The starting design is a nanobody that meets its target, a DnaA N-terminal domain-containing protein from Actinomycetota, with all three CDR loops and part of its framework.

Target sequence: MPAELTLAELRQRWNEVLNLVESRDRVVWIAYFDARLESFENGRLALDFRDSNKLATGHDYQEARLRHRSLLQSAIFDVFGHSVVVVEK

Starting nanobody: EVQLVESGGGLVQPGGSLRLSCAASGFEFELDFMSWVRQAPGKGLEWVATISALHGFTDYVDSVKGRFTISRDNAKKSLYLQMNSLRAEDTAVYYCARIDPGYRDFDYRGQGTLVTVSS

Predicted complex (target, then binder):
């Protein structure tokens, strides 16, 4: 039986997701590599960028994240076999 | 466990160059993105540069773009920072850092190497 996906499992294997994103799209990797996984509830994965020091010009990266969120979600599905909705805090 | 050891710091005049090195052990270095961060006297940590694990994608804080180059050698488990056109504001302790991806826990970093840029 497939195990239910948890925040702990997402965190434990997050580097696999980032490596898949890196293999697919440089811009999406740059936009997301510094995310912390804050919460996972009701299929919604909340990413936290508020404490990131790399985001000195954060608006440009925020626009890229909004436009490229589907590529990140696809990489998560490819690693875990689960669909999630990515949201930002 | 995870160990990061920085070297290559020193005293240099403005406009000069230094190359920092970081020796890594205790983790699969070749699978992790790596960063340099720095701390100027009396200031907080500032992110400087990051390099990805697989394809070597790089990103830099605006203040060092065009002057600093991050690189890595996965076979030697080593991270480098080439610093050119150094300025007084680059004076800081520089740390090699591994951010544990996706965890809420803190970064791993070494003891740092001091770079002093003085005229």
């Amino acid at each position: 039986m497939p195990a239910e996906l948890t925040l702990a499992e997402l965190r434990q294997r997050w580097n696999e997701v980032l490596n898949l994103v890196e293999s697919r799209d440089r811009v999406v990797w740059i936009a997301y590599f510094d995310a912390r996984l804050e919460s996972f509830e009701n299929g919604r994965l909340a990413l936290d960028f508020r404490d990131s020091n790399k985001l000195a010009t954060g608006h440009d990266y925020q626009e890229a994240r909004l436009r490229h969120r589907s590529l990140l979600q696809s990489a998560i599905f490819d690693v875990f076999g689960h669909s999630v909705v990515v949201v930002e805090k | 466990e995870v160990q990061l050891v920085e070297s290559g710091g020193g005293l240099v005049q403005p406009g000069g160059s230094l190359r920092l090195s970081c020796a890594a052990s205790g983790f699969e270095f070749e699978l992790d993105f790596m960063s340099w961060v720095r701390q100027a006297p009396g200031k907080g940590l500032e992110w400087v540069a990051t390099i990805s694990a697989l394809h070597g994608f790089t990103d830099y804080v605006d203040s060092v773009k065009g002057r600093f180059t991050i690189s890595r050698d996965n076979a030697k488990k080593s991270l480098y920072l080439q610093m050119n056109s150094l300025r007084a504001e680059d004076t800081a302790v520089y740390y090699c850092a591994r951010i544990d991806p996706g965890y809420r826990d803190f970064d791993y970093r070494g003891q740092g190497t001091l770079v002093t840029v003085s005229s």

The binder's CDR2 gathers around target Glu22, Arg26 and Trp29. CDR1 hydrogen-bonds to target Asn15 and Asn19 and rests on Trp29 and Phe33, while CDR3 reaches target Arg11 and Asn15. Framework Trp47 lies against target Asn53 and Lys54. Numbering is sequential along each chain and follows no antibody scheme. Every structure and binding effect here is computed rather than measured.

The first step is F57N in CDR2, where the phenylalanine lies against target Glu22, Arg26 and Trp29. Modelled in complex, the variant seems a much weaker binder than the start. It cannot be placed reliably, which suggests that a small polar amide is a poor substitute for the ring's nonpolar surface. The start remains the template, the best design so far, on which each step builds.

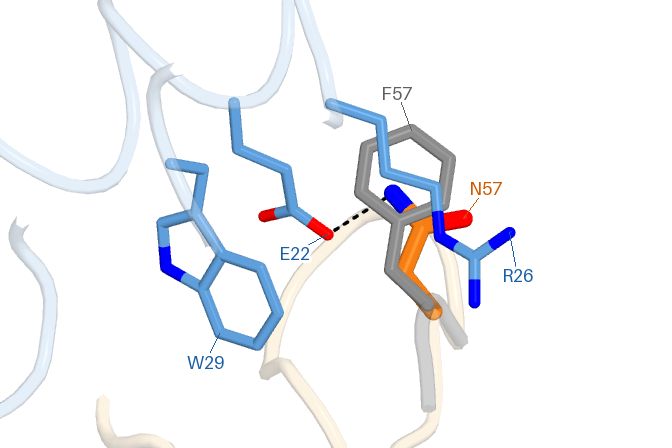
F57N, with the old side chain gray, the new one orange, and target Glu22, Arg26 and Trp29 blue. In every panel, a dashed line is a polar contact in that particular model; a bond that most other predictions lack is treated as absent in the text.

L54N and P101I come together. Binder Leu54 touches target Asn19 and Glu22, its backbone hydrogen-bonding to the latter, and Pro101 in CDR3 rests on target Asn15. The pair is predicted to underperform the template by a wide margin. No dependable binding geometry emerges, and the loss cannot be assigned to either replacement.

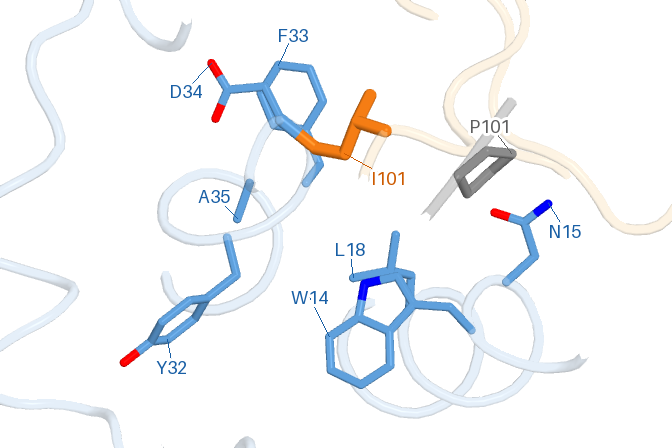
P101I near target Trp14, Asn15 and Leu18.

The next step joins F33M with A53R. The binder's Phe33, in CDR1, meets the target's Trp29 and Phe33, while Ala53 in CDR2 only grazes target Asn19 and Glu22. In the prediction, the variant performs worse than the template. Its placement is uncertain; the missing ring or a bulky arginine in tight quarters could be responsible.

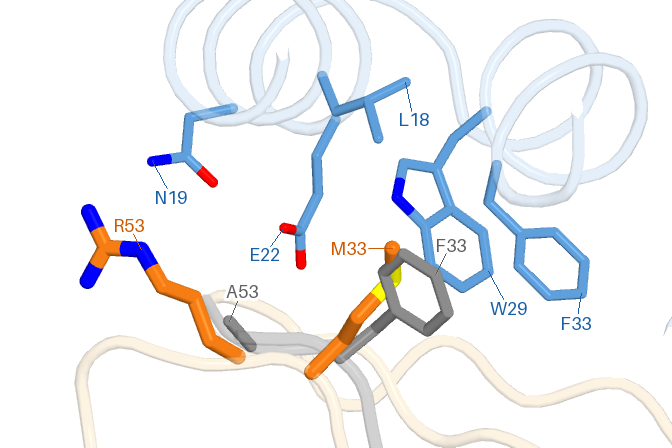
F33M and A53R near target Asn19, Glu22, Trp29 and Phe33.

P101I is then made alone, removing the proline that sits on target Asn15. According to the structural model, it decreases binding. The isoleucine contacts target Trp14 and Leu18 instead, but this hydrophobic packing apparently does not repay the loss of proline's compact shape or backbone constraint.

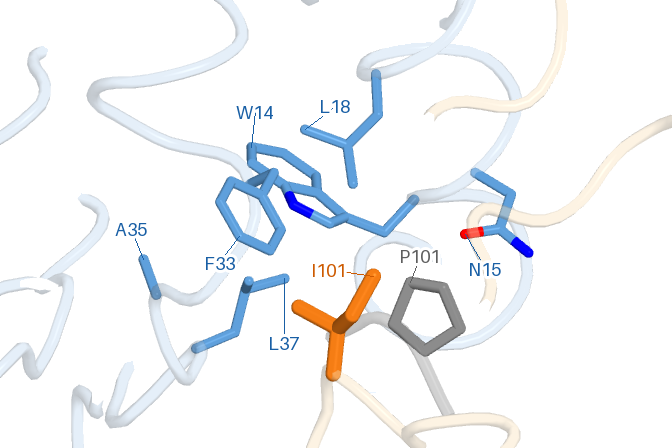
P101I among target Trp14, Asn15, Leu18 and Leu37.

F57I puts a branched aliphatic group where the binder's ring covers target Glu22, Arg26 and Trp29. The modelled variant seems about as good a binder as the template, which is retained. Isoleucine keeps those contacts and adds target Ile30. Set beside asparagine, it suggests that nonpolar packing matters more here than aromaticity.

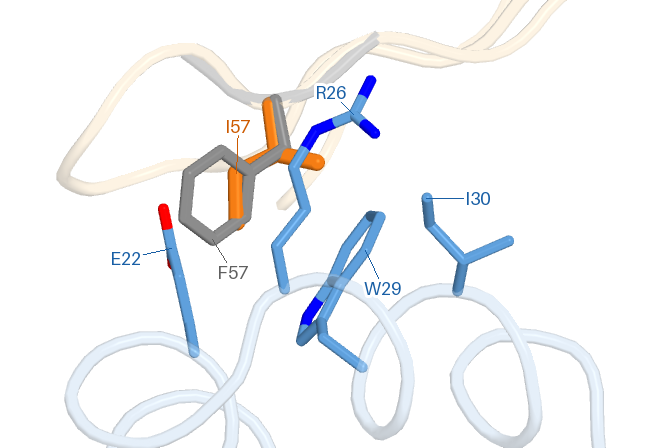
F57I against target Glu22, Arg26, Trp29 and Ile30.

D100N neutralizes a CDR3 aspartate that has no lasting contact with the target. The variant is predicted to outperform the template and takes its place. The asparagine has no steady partner on the target either, and a hydrogen bond from the binder's Thr58 backbone to target Arg26 disappears. The contacts do not explain the gain; altered charge or loop conformation might.

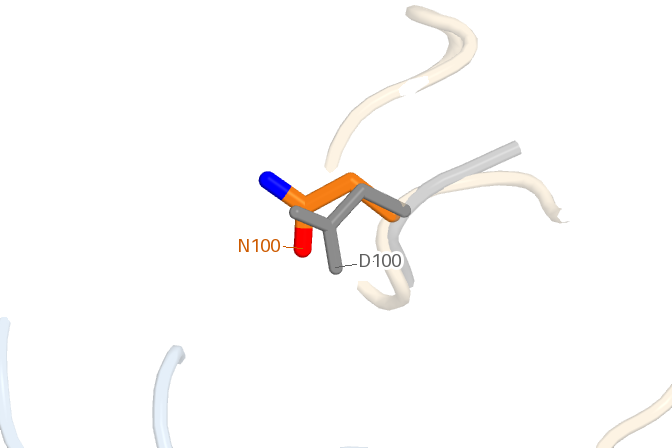
D100N, with no target residue near enough to show.

P101T and Y103E change two CDR3 residues, the proline on target Asn15 and the tyrosine on target Arg11. The variant's computed performance is far worse than the template's. Thr101 merely brushes target Trp14 and Leu37, Glu103 scarcely reaches target Arg11 and Arg36, and binder Leu31 loses its backbone hydrogen bond to Asn15. The glutamate forms no salt bridge despite the nearby arginines, so packing seems to be given up for little return.

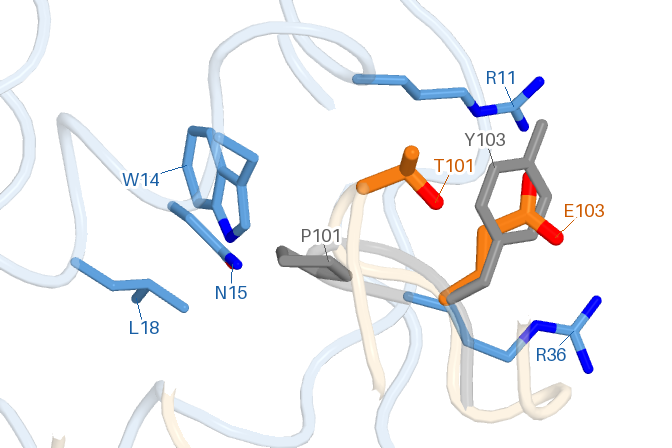
P101T and Y103E near target Arg11, Trp14, Asn15 and Arg36.

F57Y adds a hydroxyl to the ring on target Glu22, Arg26 and Trp29, while P101A trims the proline on target Asn15. The model indicates decreased binding. Tyr57 keeps the ring's partners, but Ala101 makes only glancing contact, and backbone hydrogen bonds are lost from binder Leu31 to target Asn15 and from binder Gly102 to target Leu37. This points toward a loosened CDR3, without excluding a cost from the hydroxyl.

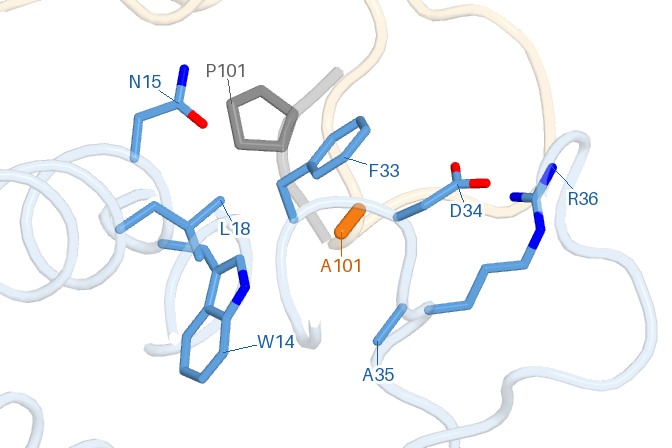
P101A near target Trp14, Asn15, Phe33 and Ala35.

D32Y replaces a CDR1 aspartate that hydrogen-bonds to target Asn15. Modelled with the target, the variant appears a stronger binder, and it becomes the template, carrying D100N with it. The tyrosine packs against Asn15 in place of the hydrogen bond. A ring may cover this helix surface at a lower desolvation cost than a carboxylate.

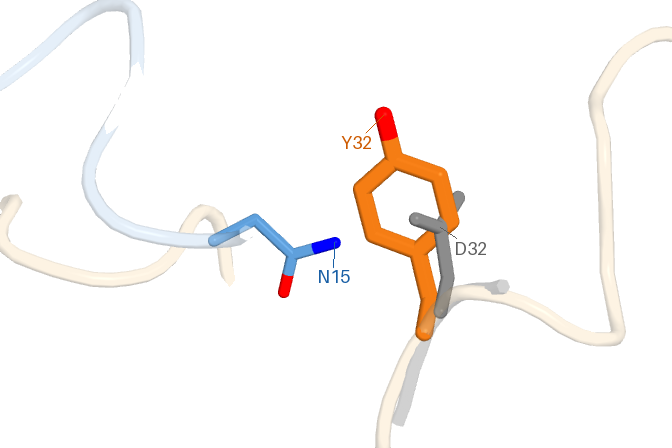
D32Y beside target Asn15.

D107A removes another CDR3 carboxylate with no persistent target contact. Its predicted standing roughly matches the template's, and it is not carried forward. The alanine likewise stays clear of the target, consistent with little effect in this background.

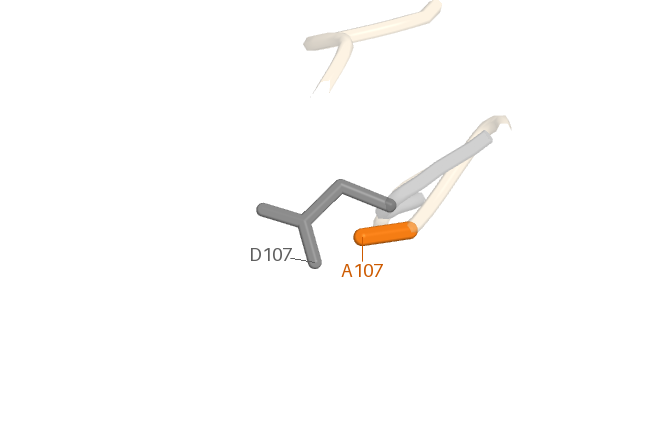
D107A, with no target residue in drawing range.

P101A is now paired with R104G. The proline rests on target Asn15, and binder Arg104 lies against target Arg36, bringing like charges together. The variant is computed to perform on par with the template, which stays. Ala101 keeps the Asn15 contact this time, while Gly104 hardly meets Arg36. Relief of repulsion may offset lost packing.

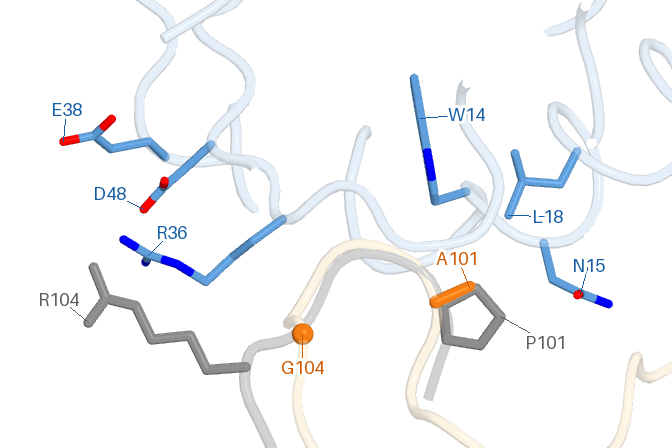
R104G and P101A near target Asn15, Arg36 and Asp48.

I99F accompanies P101A in the next step, enlarging a CDR3 residue with no stable target contact while shortening the one on target Asn15. According to the model, binding decreases. The nanobody shifts, with Phe99 just skimming target Asn15 and Phe33. The Ala101 backbone bonds to Asn15, but binder Leu31 and Gly102 lose their backbone bonds to target Asn15 and Leu37, plausibly a poor exchange.

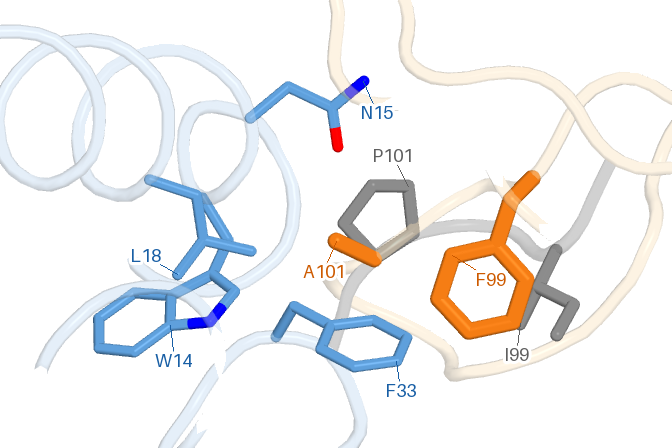
P101A and I99F near target Trp14, Asn15, Leu18 and Phe33.

G102I gives a side chain to the CDR3 glycine whose backbone pairs with that of target Leu37. In the modelled complex, it seems a far weaker binder. Ile102 leans on target Arg11, the backbone pairing is gone, and binder Pro101 leaves Asn15. Glycine probably permits a close approach that a β-branched residue obstructs.

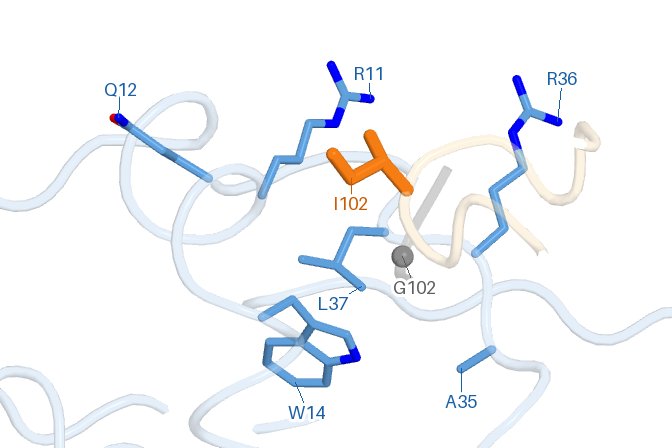
G102I near target Arg11, Arg36 and Leu37.

F33Y adds a hydroxyl to the binder ring lodged against target Leu18, Trp29 and Phe33. The replacement is predicted to fall far short of the template. No trustworthy arrangement of the complex results, perhaps because this hydrophobic patch offers the hydroxyl neither room nor a partner.

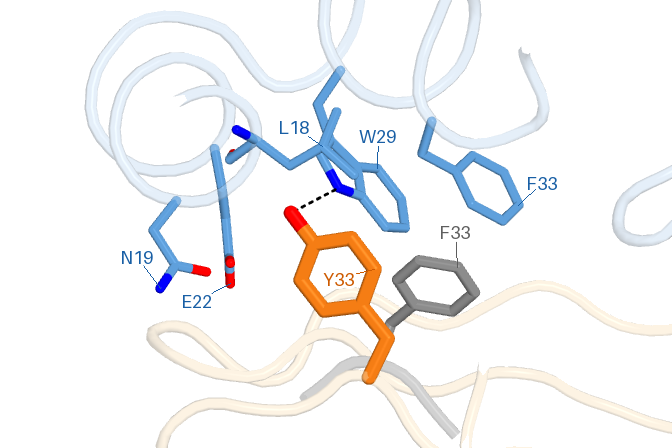
F33Y facing target Leu18, Trp29 and Phe33.

F33I and L54T alter that same ring and the CDR2 leucine on target Asn19 and Glu22. The variant performs better in the prediction, and both replacements join the template. Ile33 still meets target Trp29 and Phe33, while Thr54 keeps the backbone hydrogen bond to Glu22 and adds one from its hydroxyl. Elsewhere, binder His55 reaches target Ser23, Pro101 reaches target Trp14, and Arg104 forms a salt bridge with target Asp34, although Tyr32 slips off Asn15. A better-satisfied carboxylate and a smaller hydrophobe may both help, but their shares cannot be separated.

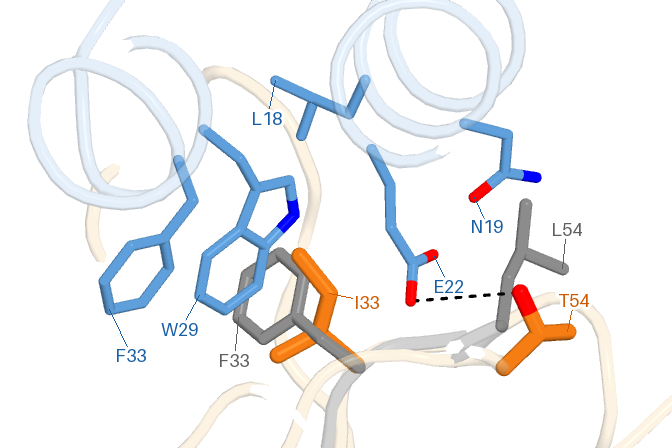
F33I and L54T near target Glu22, Trp29 and Phe33.

D107A is made again on this template, where the aspartate still lacks a steady target contact. The structural model shows a large decrease in binding. Ala107 also stays off the target, but contacts rearrange. Binder Trp47 leaves target Leu55, Arg104 trades a hydrogen bond to the target's Phe49 backbone for one to that of Asp48, and Tyr32 and Pro101 gain some packing. The aspartate may support this template's CDR3 conformation; evidently a neutral result need not transfer between backgrounds.

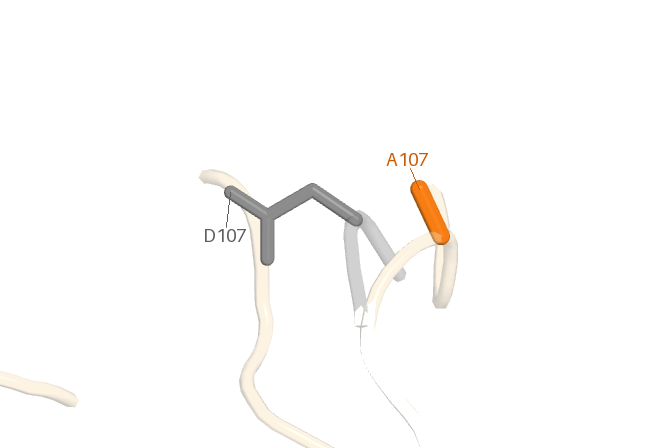
D107A, with no target residue close enough to appear.

T58D places a carboxylate at a CDR2 position that lightly touches target Arg26. As modelled, the variant seems a weaker binder. Asp58 forms no lasting contact with the arginine. Neighbouring residues gain contacts, but binder Leu31 loses its bond to target Asn19, and Thr50 and Ser52 lose packing on target Phe33 and Glu22. The charge appears to unsettle the fit without finding a partner.

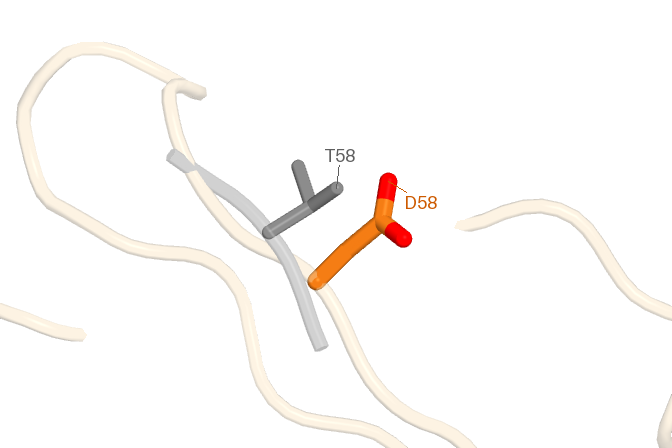
T58D, with no target residue near enough to draw.

Y32N and F57M replace the tyrosine now at the fringe of target Asn15 and the phenylalanine on target Glu22, Arg26 and Trp29. Together they are predicted to underperform the template severely. Asn32 remains marginal and Met57 keeps the ring's partners. Binder Ile33 loses target Phe33, which binder Ile99 picks up, and Trp47 loses target Lys54. These exchanges do not readily explain so large a drop or single out either replacement.

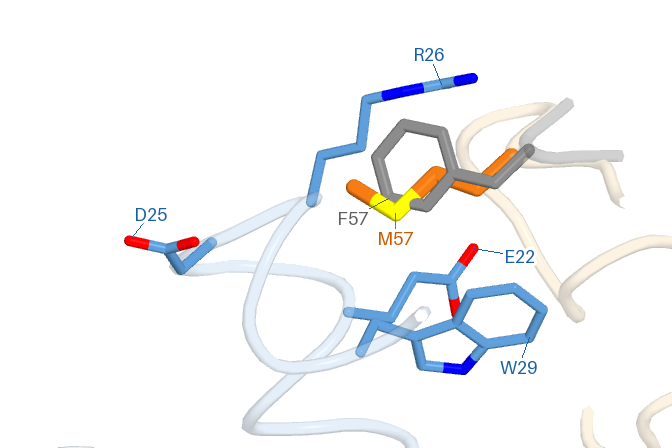
F57M against target Glu22, Asp25, Arg26 and Trp29.

Y32W enlarges the CDR1 ring that only grazes target Asn15. Its computed performance is about level with the template's, and the tyrosine stays. Tryptophan restores packing on Asn15 and binder Phe106 reaches target Lys54, but binder Ile33 parts from target Phe33, so gains and losses may cancel.

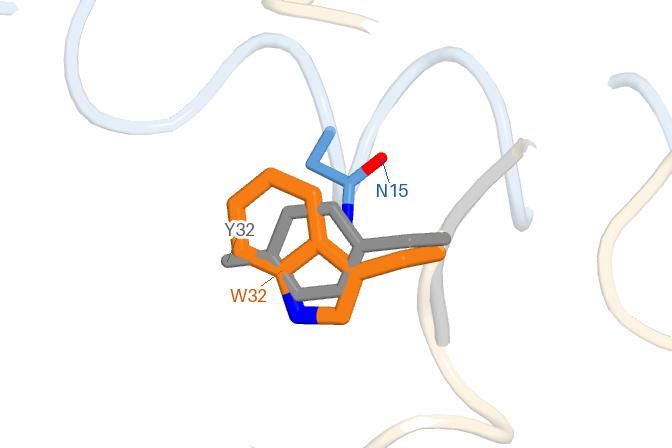
Y32W beside target Asn15.

The best design carries D32Y, F33I, L54T and D100N. It is predicted to bind far better than the start, with moderate confidence in the modelled interface.

Final nanobody: EVQLVESGGGLVQPGGSLRLSCAASGFEFELYIMSWVRQAPGKGLEWVATISATHGFTDYVDSVKGRFTISRDNAKKSLYLQMNSLRAEDTAVYYCARINPGYRDFDYRGQGTLVTVSS

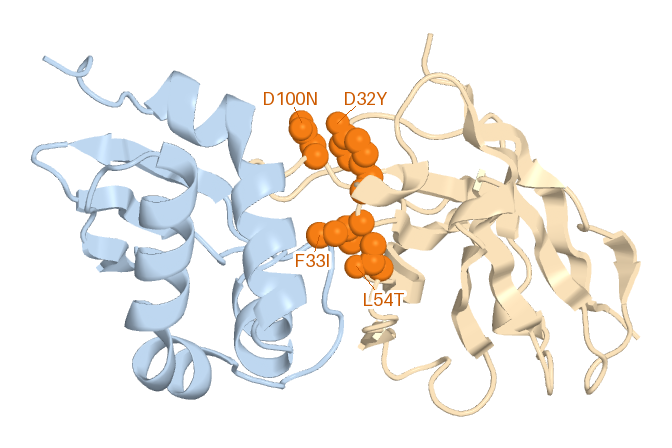
The final complex, with the target pale blue, the binder pale orange and the side chains that differ from the start as orange spheres.

The predictions favor a binder that surrounds target Glu22 with hydrogen-bond donors and covers the neighbouring Trp29 and Phe33 with nonpolar groups. The hydroxyls of binder Ser52 and Thr54, with the CDR2 backbone, supply the donors. Phenylalanine or isoleucine suits binder position 57, and isoleucine serves at 33 in company with Thr54. Position 32 does well with an aromatic ring near target Asn15, which the Leu31 backbone also holds, while binder Trp47 and Asp59 extend the interface to target Lys54, Leu55 and Tyr61.

In CDR3, the predictions favor neutral asparagine at 100, compact proline at 101, and glycine at 102 for backbone pairing with target Leu37, with Tyr103 on target Arg11 and Arg104 beside target Asp34. They disfavor a hydroxyl on the ring at binder position 33, a small amide at 57, a carboxylate at 58 and branched bulk at 101 or 102. They also favor keeping Asp107, whose removal can be costly even though it has no steady contact with the target.